Recognition of a transcriptional activator by a nanobody

The surface this nanobody covers, on a transcriptional activator from Actinocrispum wychmicini, is built from helices and adjoining loops and mixes aromatic, aliphatic and charged side chains. The structures and binding outcomes described here all come from computation, not measurement.

Target sequence, possibly a single domain of the protein: MPAEFKVLGTFEVCVDGRLVDLGQVRQRSVLVVLAIDAERVVTVEQLVDRVWGERPPASARSTLYSYLSRLRRVLAGCGHAGIVRRAGGYVLTGDPLAVDLHRYRHLVTQARAAQNDAQALSLYEQARALWRGEAFAGIDTFWINRVRDAPGCSQAGRRTPSH

Starting nanobody: QVQLQESGGGLVQPGGSLRLSCAASGSPIRRYIMGWYRQAPGKQRELVAAIFFSGSTEYADSVKGRFTISRDNAKNTVYLQMNSLKPEDTAVYYCTALDVFRGKLYWGQGTQVTVSS

The predicted pose of the binder on its target:
Amino acid sequence: MPAEFKVLGTFEVCVDGRLVDLGQVRQRSVLVVLAIDAERVVTVEQLVDRVWGERPPASARSTLYSYLSRLRRVLAGCGHAGIVRRAGGYVLTGDPLAVDLHRYRHLVTQARAAQNDAQALSLYEQARALWRGEAFAGIDTFWINRVRDAPGCSQAGRRTPSH
Amino acid sequence: QVQLQESGGGLVQPGGSLRLSCAASGSPIRRYIMGWYRQAPGKQRELVAAIFFSGSTEYADSVKGRFTISRDNAKNTVYLQMNSLKPEDTAVYYCTALDVFRGKLYWGQGTQVTVSS
């Protein structure tokens, strides 16, 4: 049962066309952070920073592990996606193109490389169709807000200038 | 960064017409896939129309043949001509600009369209 991760709007995970209950907003934010960097390790330190921001509670790490345990259980039924522990962090495994953000980036890359206008138009139509609203709607951390400024760009291109 | 301001909403009888305008500032509209979304009470936002770089257009099935999106690059303005309006078209209408490279969708503040007898 393949999962679809929809982050270009209100965050949703769909399995066979049905919405999955992902719990509280903070727990959902953990999965959004992993989905943005699908197939890449996100360290525990990064997860705490990206989900809680500047002032995490003392219990943030234990709460994070609880969220990851529940999210892993939710995804266990999907068969094509999972949360796997790697050295120092966690990774969302599976097809990156199951995440609409990554499918969007792929489509735009293809559209820019298209050999004729009709092909480019079709690819831009598919890319536009992935947008359901504001990216990561309802999730408000400093890091998520920075990604929201340029979701189509790599992590390095979304960094906030330091002053 | 583009700023979008909609105008032209209002109350209209079924079968009537309205023309929405979206004035853009801060960036030329030719850089974006411009569009219109709407949100009816108790419903999620939905795409109504989009106009692509080539000038080609896309419409939701529910509005095909009744609504027309157009743009005027010189005035930096996008329009939505809405004909044969139905009560089901009642919603807040939002102008949008999609920056395809950044993957950023910009939104206007919205304009209310009400279709009632």
């Amino acid at each position: 049962m393949p999962a679809e991760f929809k982050v270009l709007g209100t965050f949703e995970v769909c399995v066979d066309g049905r919405l999955v209950d992902l719990g509280q907003v903070r727990q959902r934010s953990v999965l959004v952070v992993l989905a943005i960097d699908a197939e890449r390790v996100v360290t525990v330190e990064q997860l705490v920073d990206r989900v809680w921001g500047e002032r995490p509670p003392a219990s943030a790490r234990s709460t994070l592990y609880s969220y990851l345990s529940r999210l892993r259980r939710v995804l266990a039924g999907c068969g094509h996606a999972g949360i796997v522990r790697r050295a120092g962090g966690y990774v969302l495994t599976g097809d990156p193109l199951a995440v609409d953000l990554h499918r969007y980036r792929h489509l735009v890359t293809q559209a820019r490389a298209a050999q004729n206008d009709a092909q480019a138009l079709s690819l831009y139509e598919q890319a536009r169709a992935l947008w359901r609203g504001e990216a990561f709607a309802g999730i408000d951390t400093f890091w998520i807000n920075r990604v929201r400024d340029a979701p189509g760009c790599s992590q390095a291109g979304r960094r906030t200038p330091s002053h | 960064q583009v700023q979008l301001q909609e105008s032209g909403g209002g109350l209209v009888q079924p079968g009537g017409s309205l023309r929405l305008s979206c004035a853009a500032s801060g960036s030329p509209i030719r850089r974006y896939i411009m569009g219109w979304y709407r949100q009816a009470p108790g419903k999620q936002r939905e795409l109504v129309a989009a106009i692509f770089f080539s000038g080609s257009t896309e419409y939701a099935d529910s509005v095909k043949g009744r609504f027309t999106i157009s743009r005027d690059n010189a005035k930096n303005t996008v329009y939505l001509q809405m004909n044969s309006l139905k009560p089901e078209d009642t919603a807040v209408y939002y102008c949008t600009a999609l920056d395809v490279f950044r993957g950023k969708l910009y939104w206007g503040q919205g304009t209310q369209v009400t279709v009632s007898s």

Each chain is numbered sequentially, without an antibody numbering scheme. Substitutions are always in the binder, and target residues are labelled as such. At the outset, the binder's CDR2 loop lies against target L121, Y124, E125 and R128, while CDR3 reaches from target W131 toward D149. Each mutant is made from the current lead, initially the starting nanobody, and compared with it.

1. L98->F/K104->R is predicted to impair binding severely. In CDR3, L98 rests against target R128 and W131, and K104 against target D149. The mutant has no reliable modelled placement. Arginine preserves the charge, whereas a rigid ring may fit the leucine site badly, but the two effects cannot be separated.

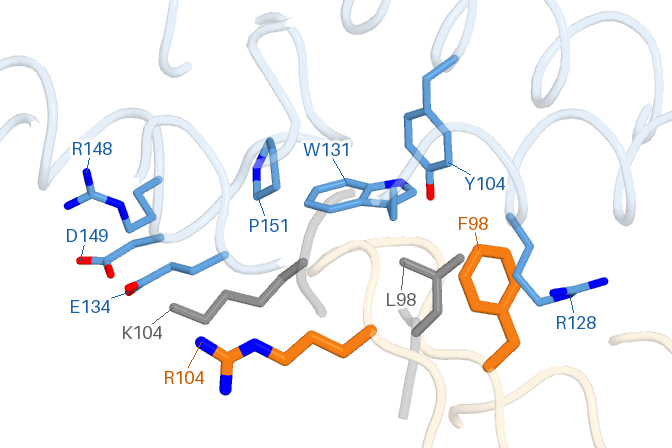
L98->F/K104->R near target R128, W131 and D149, with old side chains gray, new ones orange and target residues blue, as in all close-ups. Throughout, dashed lines are the polar contacts of just the one model drawn; the text goes by what most predictions agree on, which may be fewer bonds.

2. D99->W/F101->M gives a much poorer predicted binder. D99 only grazes target Y104, while F101 lies against target R112 and C153. This CDR3 pair replaces a small acid with a bulky ring and an aromatic group with a flexible chain. No dependable complex emerges to show which matters.

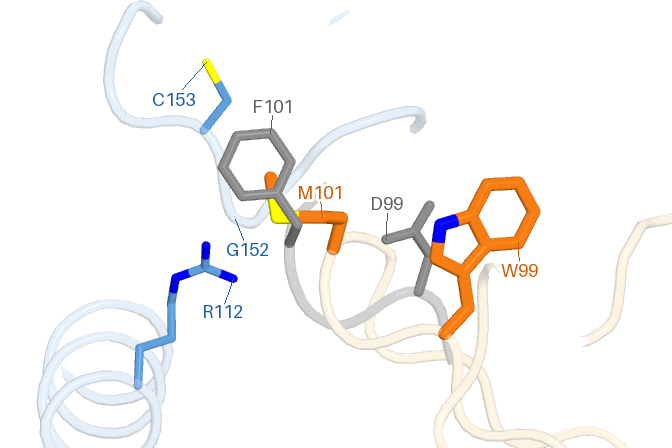
D99->W/F101->M with target R112, G152 and C153.

3. With S56->A/L98->D/D99->E/G103->I, predicted affinity falls sharply. S56 in CDR2 touches target L121, and G103 in CDR3 skims target Y104 and W131. The binding mode becomes uncertain. Placing a carboxylate where leucine meets the target's tryptophan is a plausible cost, though any of the substitutions could contribute.

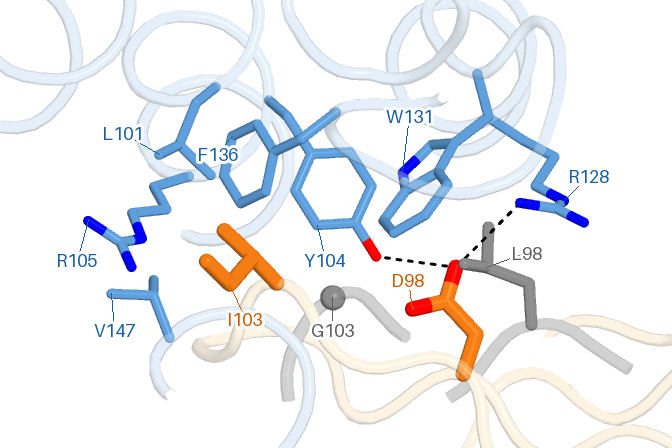
L98->D and G103->I among target L101, R128, W131 and F136.

4. F52->Y/R102->H is expected to be a far weaker binder. F52 in CDR2 spans target L121, Y124, E125 and R128, and R102 in CDR3 hydrogen-bonds to the backbone of target D149. Tyrosine keeps the ring, but histidine lacks arginine's reach and most of its charge. Without a credible model of the complex, that explanation remains tentative.

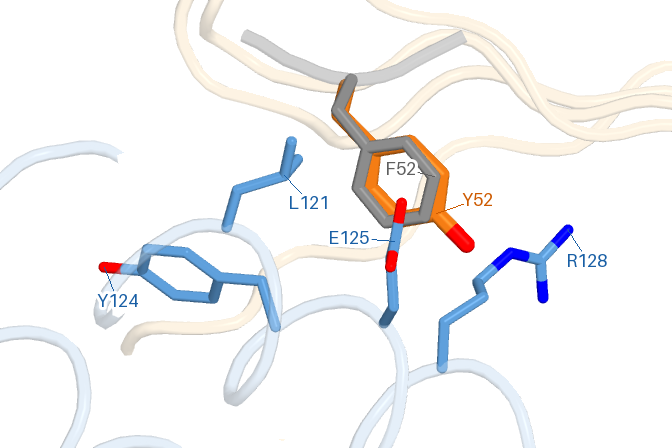
F52->Y beside target L121, Y124, E125 and R128.

5. S56->A/L98->P/R102->W/G103->L is predicted to bind much more weakly. Its position on the target is unresolved. Proline constrains the CDR3 backbone, tryptophan removes the arginine that reaches target D149, and leucine adds bulk, so several causes are possible.

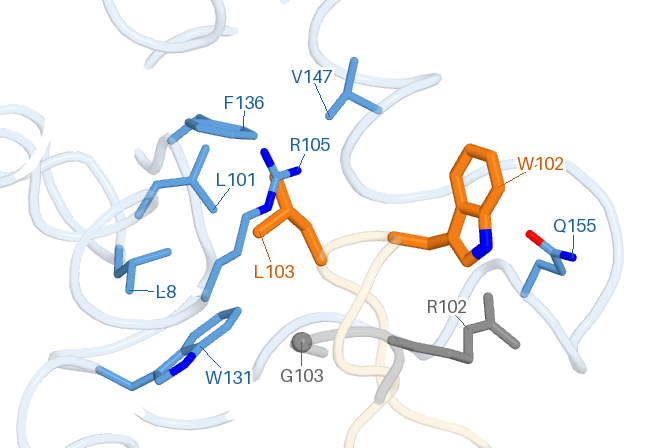
R102->W and G103->L with target L101, W131, F136 and V147.

6. R30->T/F52->Y/F101->R/K104->R is predicted to improve binding, and becomes the current lead. Y52 keeps the ring's contacts and adds a hydrogen bond to target R128. R104 forms a salt bridge with target D149 and a hydrogen bond to its backbone. These gains probably outweigh placing R101 near the like-charged target R112, while position 30 in CDR1 makes no lasting contact either way. Both F52->Y and K104->R appeared in poorer mutants, so their companions evidently matter.

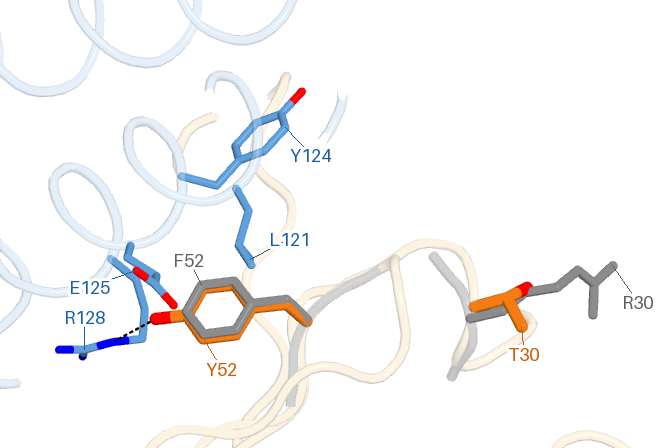
R30->T/F52->Y, with target L121, Y124, E125 and R128 drawn.

7. Predicted affinity drops steeply with Y52->F/R101->T, and no trustworthy pose is found. Phenylalanine lacks the hydroxyl available for bonding to target R128, and threonine is too short to copy arginine's packing against target R112. Since the starting design docks with F52, the missing hydroxyl is unlikely to be the whole explanation.

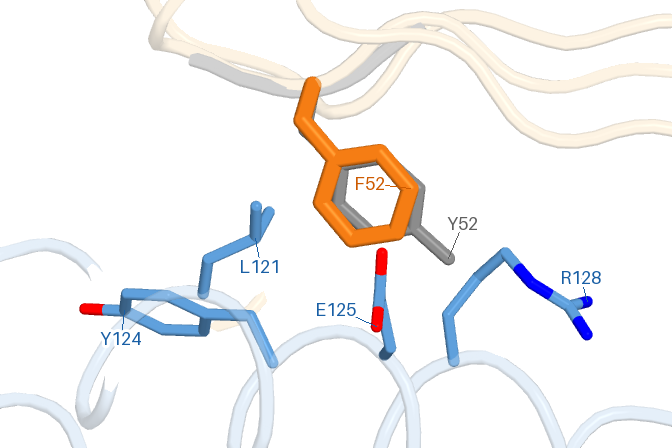
Y52->F, overlaid on the lead's pose, near target Y124 and R128.

8. Y52->R/S54->K is a far poorer predicted binder. CDR2 loses its broad aromatic contact and gains a lysine where serine brushes target L121. No settled arrangement is obtained. Although target E125 is nearby, added positive charge may be unwelcome so close to target R128.

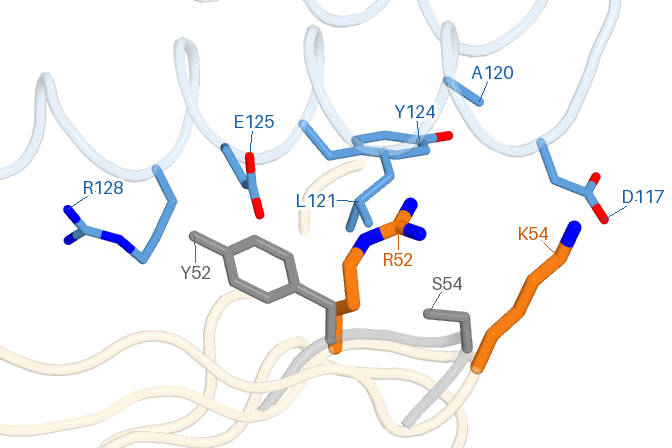
Y52->R/S54->K, overlaid on the lead's pose, with target D117, L121, E125 and R128.

9. F53->Q/L98->Q is predicted to weaken binding greatly. F53 in CDR2 leans on target Y124, and L98 on target R128 and W131. The mutant cannot be placed with confidence, which suggests that polar amides are poor replacements at one or both of these hydrophobic contacts.

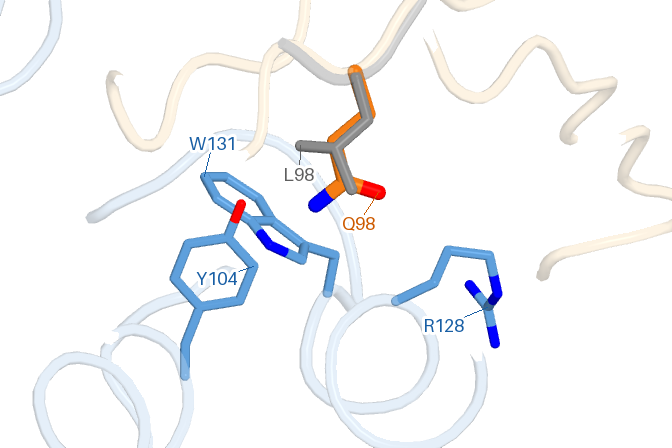
L98->Q, overlaid on the lead's pose, beside target Y104, R128 and W131.

10. R102->L/G103->V is predicted to bind far more tightly and takes over as the current lead. Where glycine made only glancing contact, V103 nestles against target L101, W131, F136 and R148, and forms a main-chain hydrogen bond with that arginine. L102 gives up the bond to the target D149 backbone but packs on that residue and bonds through its own backbone to target Y104. Neighbors adjust: R101 gains a backbone bond to target G152, while framework Y37 loses its bond to target W131. Filling a hydrophobic hollow is the likeliest source of the gain. The larger isoleucine and leucine were tried at 103 only alongside changes to L98, so their own fit is unknown.

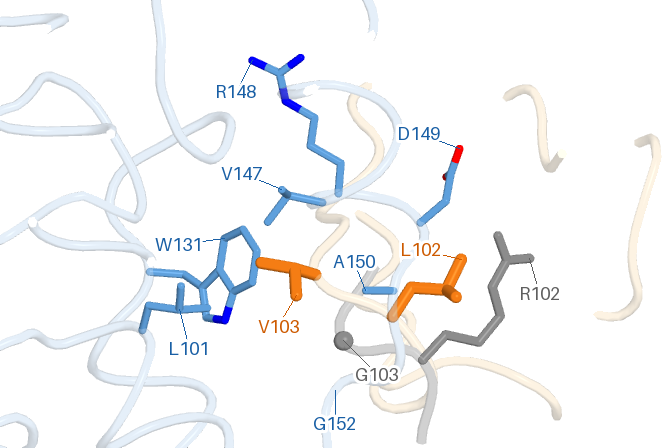
R102->L/G103->V with target L101, W131, R148 and D149.

11. V100->I/R101->F is expected to be a weaker binder. I100 touches target V108 and Y124 just as valine does. F101 packs against target R112 and removes the like-charge pairing, but the backbone bond to target G152 disappears. That bond may be worth more than the relief from repulsion.

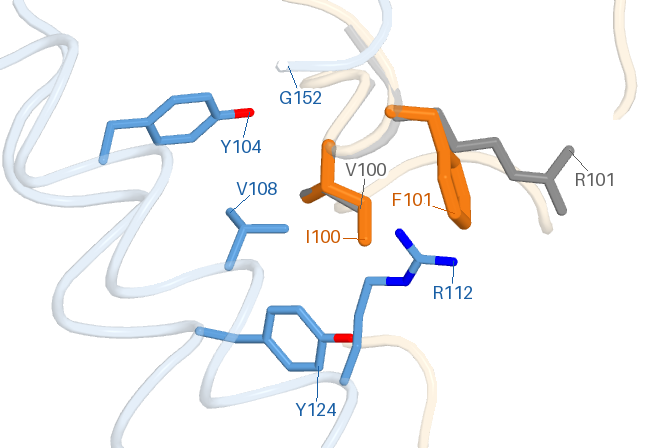
V100->I/R101->F among target V108, R112, Y124 and G152.

12. R101->K/L102->M leaves predicted affinity essentially unchanged, and the current lead stays. K101 retains the backbone bond to target G152, while M102 reproduces leucine's contacts with target Y104 and D149. The hydrogen bonds here use the binder's main chain, which may explain why similar side chains can be exchanged.

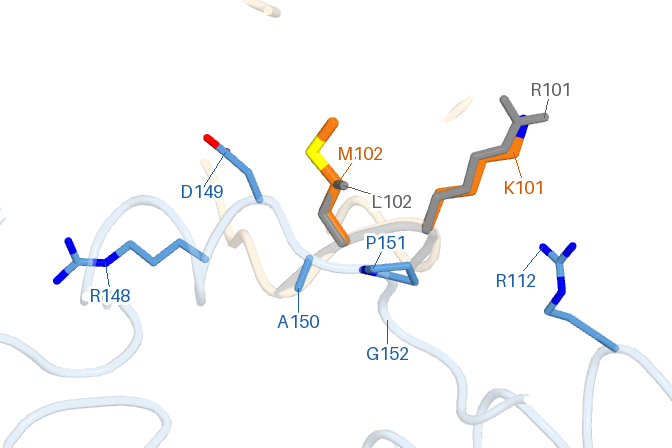
R101->K/L102->M near target R112, D149 and G152.

13. Y52->K/L105->Y is predicted to impair binding heavily, and no convincing complex forms. Lysine removes the ring lying across target L121, Y124 and E125, while tyrosine enlarges the CDR3 residue resting on target W131. The result echoes mutant 8, where a basic side chain also replaces Y52, although neither isolates that change.

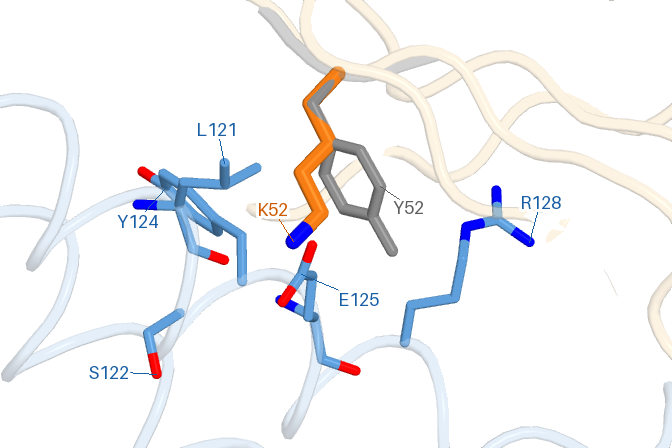
Y52->K, overlaid on the lead's pose, with target L121, Y124, E125 and R128.

14. Predicted affinity rises with S56->G/L102->R, which is carried forward as the current lead. The restored R102 keeps the backbone bond to target Y104 and adds both a salt bridge to target D149 and a hydrogen bond to its backbone. G56 largely withdraws from target L121, while S54 comes to rest on target D117. Charge pairing probably helps, and the return of arginine supports the view that valine drove the gain in mutant 10.

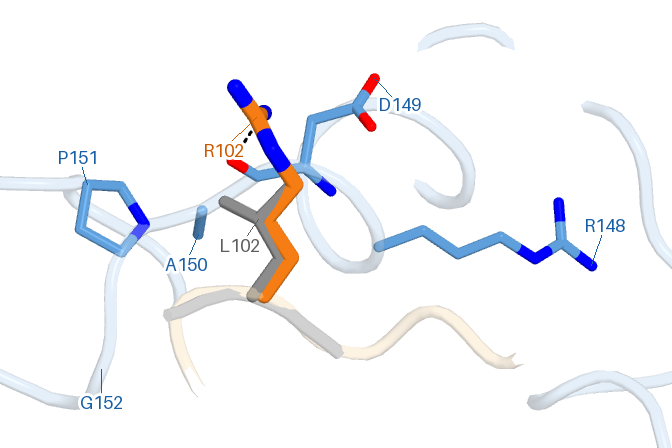
L102->R beside target R148, D149 and A150.

15. V103->G/L105->I is predicted to bind much more weakly. I105 still contacts target W131, but glycine gives up the packing against target L101, F136 and R148 and the main-chain bond to R148. R101 also loses its bond to target G152. Reading this with mutant 10, V103 appears to anchor the loop.

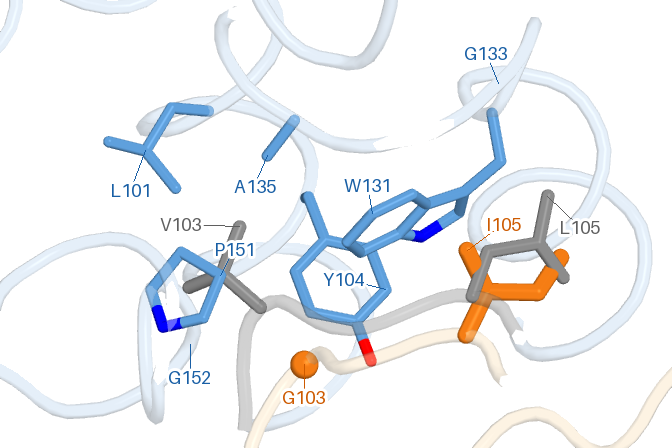
V103->G/L105->I with target L101, Y104, W131 and G152.

16. G56->L/R104->K makes a markedly poorer predicted binder. L56 gains contact with target L121, and K104 keeps the salt bridge to target D149. However, R102 loses its own salt bridge to that aspartate, and V103 no longer packs on target R148. These indirect losses suggest a disturbed CDR3, though it is unclear which substitution causes them.

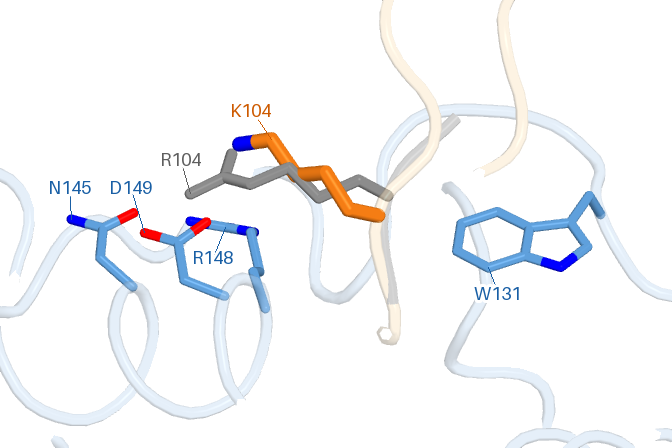
R104->K near target W131, N145, R148 and D149.

17. A50->Q/R102->H is expected to be a much weaker binder. Q50 in CDR2 presses on target R128, which alanine scarcely reaches. H102 retains the hydrogen bonds but not the salt bridge to target D149, and D99 loses a backbone bond to target Y104. Because uncharged leucine and methionine are tolerated at 102, lost charge may not explain so large a drop. Crowding by Q50 could contribute.

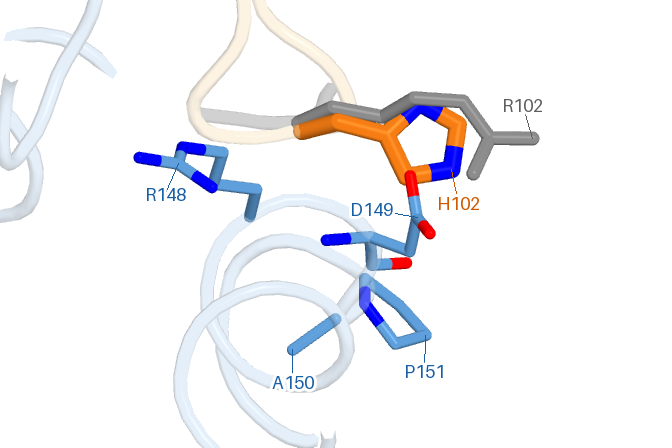
R102->H beside target R148, D149, A150 and P151.

18. With L98->R/R102->Q, predicted affinity falls a long way, and the binder has no well-defined position. Arginine brings a positive charge to the site against target R128 and W131, while glutamine cannot form the salt bridge with target D149. Every replacement of L98 has fared badly, although always in company with other substitutions.

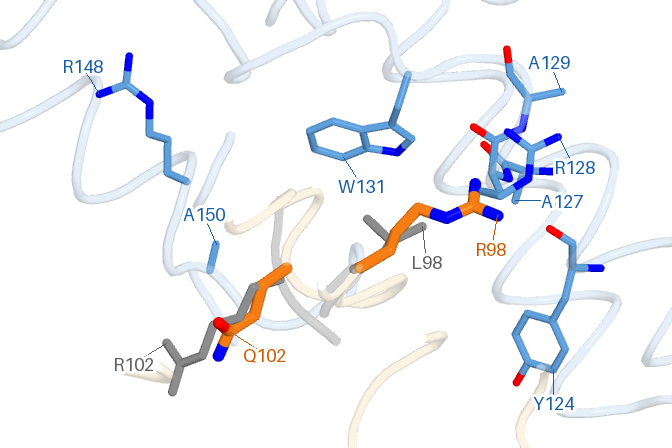
L98->R/R102->Q, overlaid on the lead's pose, with target R128, W131 and R148.

The best design overall is mutant 14, which differs from the start by R30->T/F52->Y/S56->G/F101->R/G103->V/K104->R. It is predicted to bind far more tightly than the starting nanobody, through a confidently modelled interface.

Final nanobody: QVQLQESGGGLVQPGGSLRLSCAASGSPITRYIMGWYRQAPGKQRELVAAIYFSGGTEYADSVKGRFTISRDNAKNTVYLQMNSLKPEDTAVYYCTALDVRRVRLYWGQGTQVTVSS

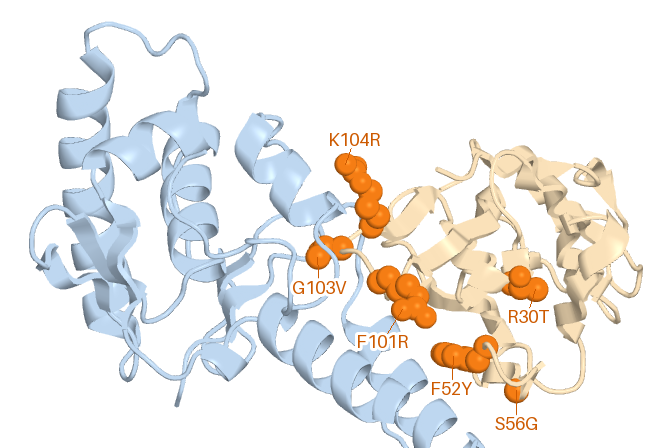
The whole final complex, with the target pale blue, the binder pale orange and side chains that differ from the start as orange spheres.

The predictions favor a binder that combines hydrophobic anchoring with well-placed charges. In CDR3, they favor valine at 103 to fill the hollow formed by target L101, W131, F136 and R148, and leucine at 98 against target R128 and W131. Arginines at 102 and 104 pair with target D149, while arginine or lysine at 101 preserves the backbone bond to target G152. Around the target helix bearing Y124 and R128, the preferred arrangement has aromatic rings at 52 and 53, with Y52 and framework Y37 hydrogen-bonding to target R128 and framework E58 forming a salt bridge to it.

The same predictions argue against glycine at 103, basic residues at 52, histidine at 102, replacement of L98, and added bulk at 50 or 56. Since every mutant carries more than one substitution, these preferences are inferences from combinations, and they are strongest where the same position was changed in several settings.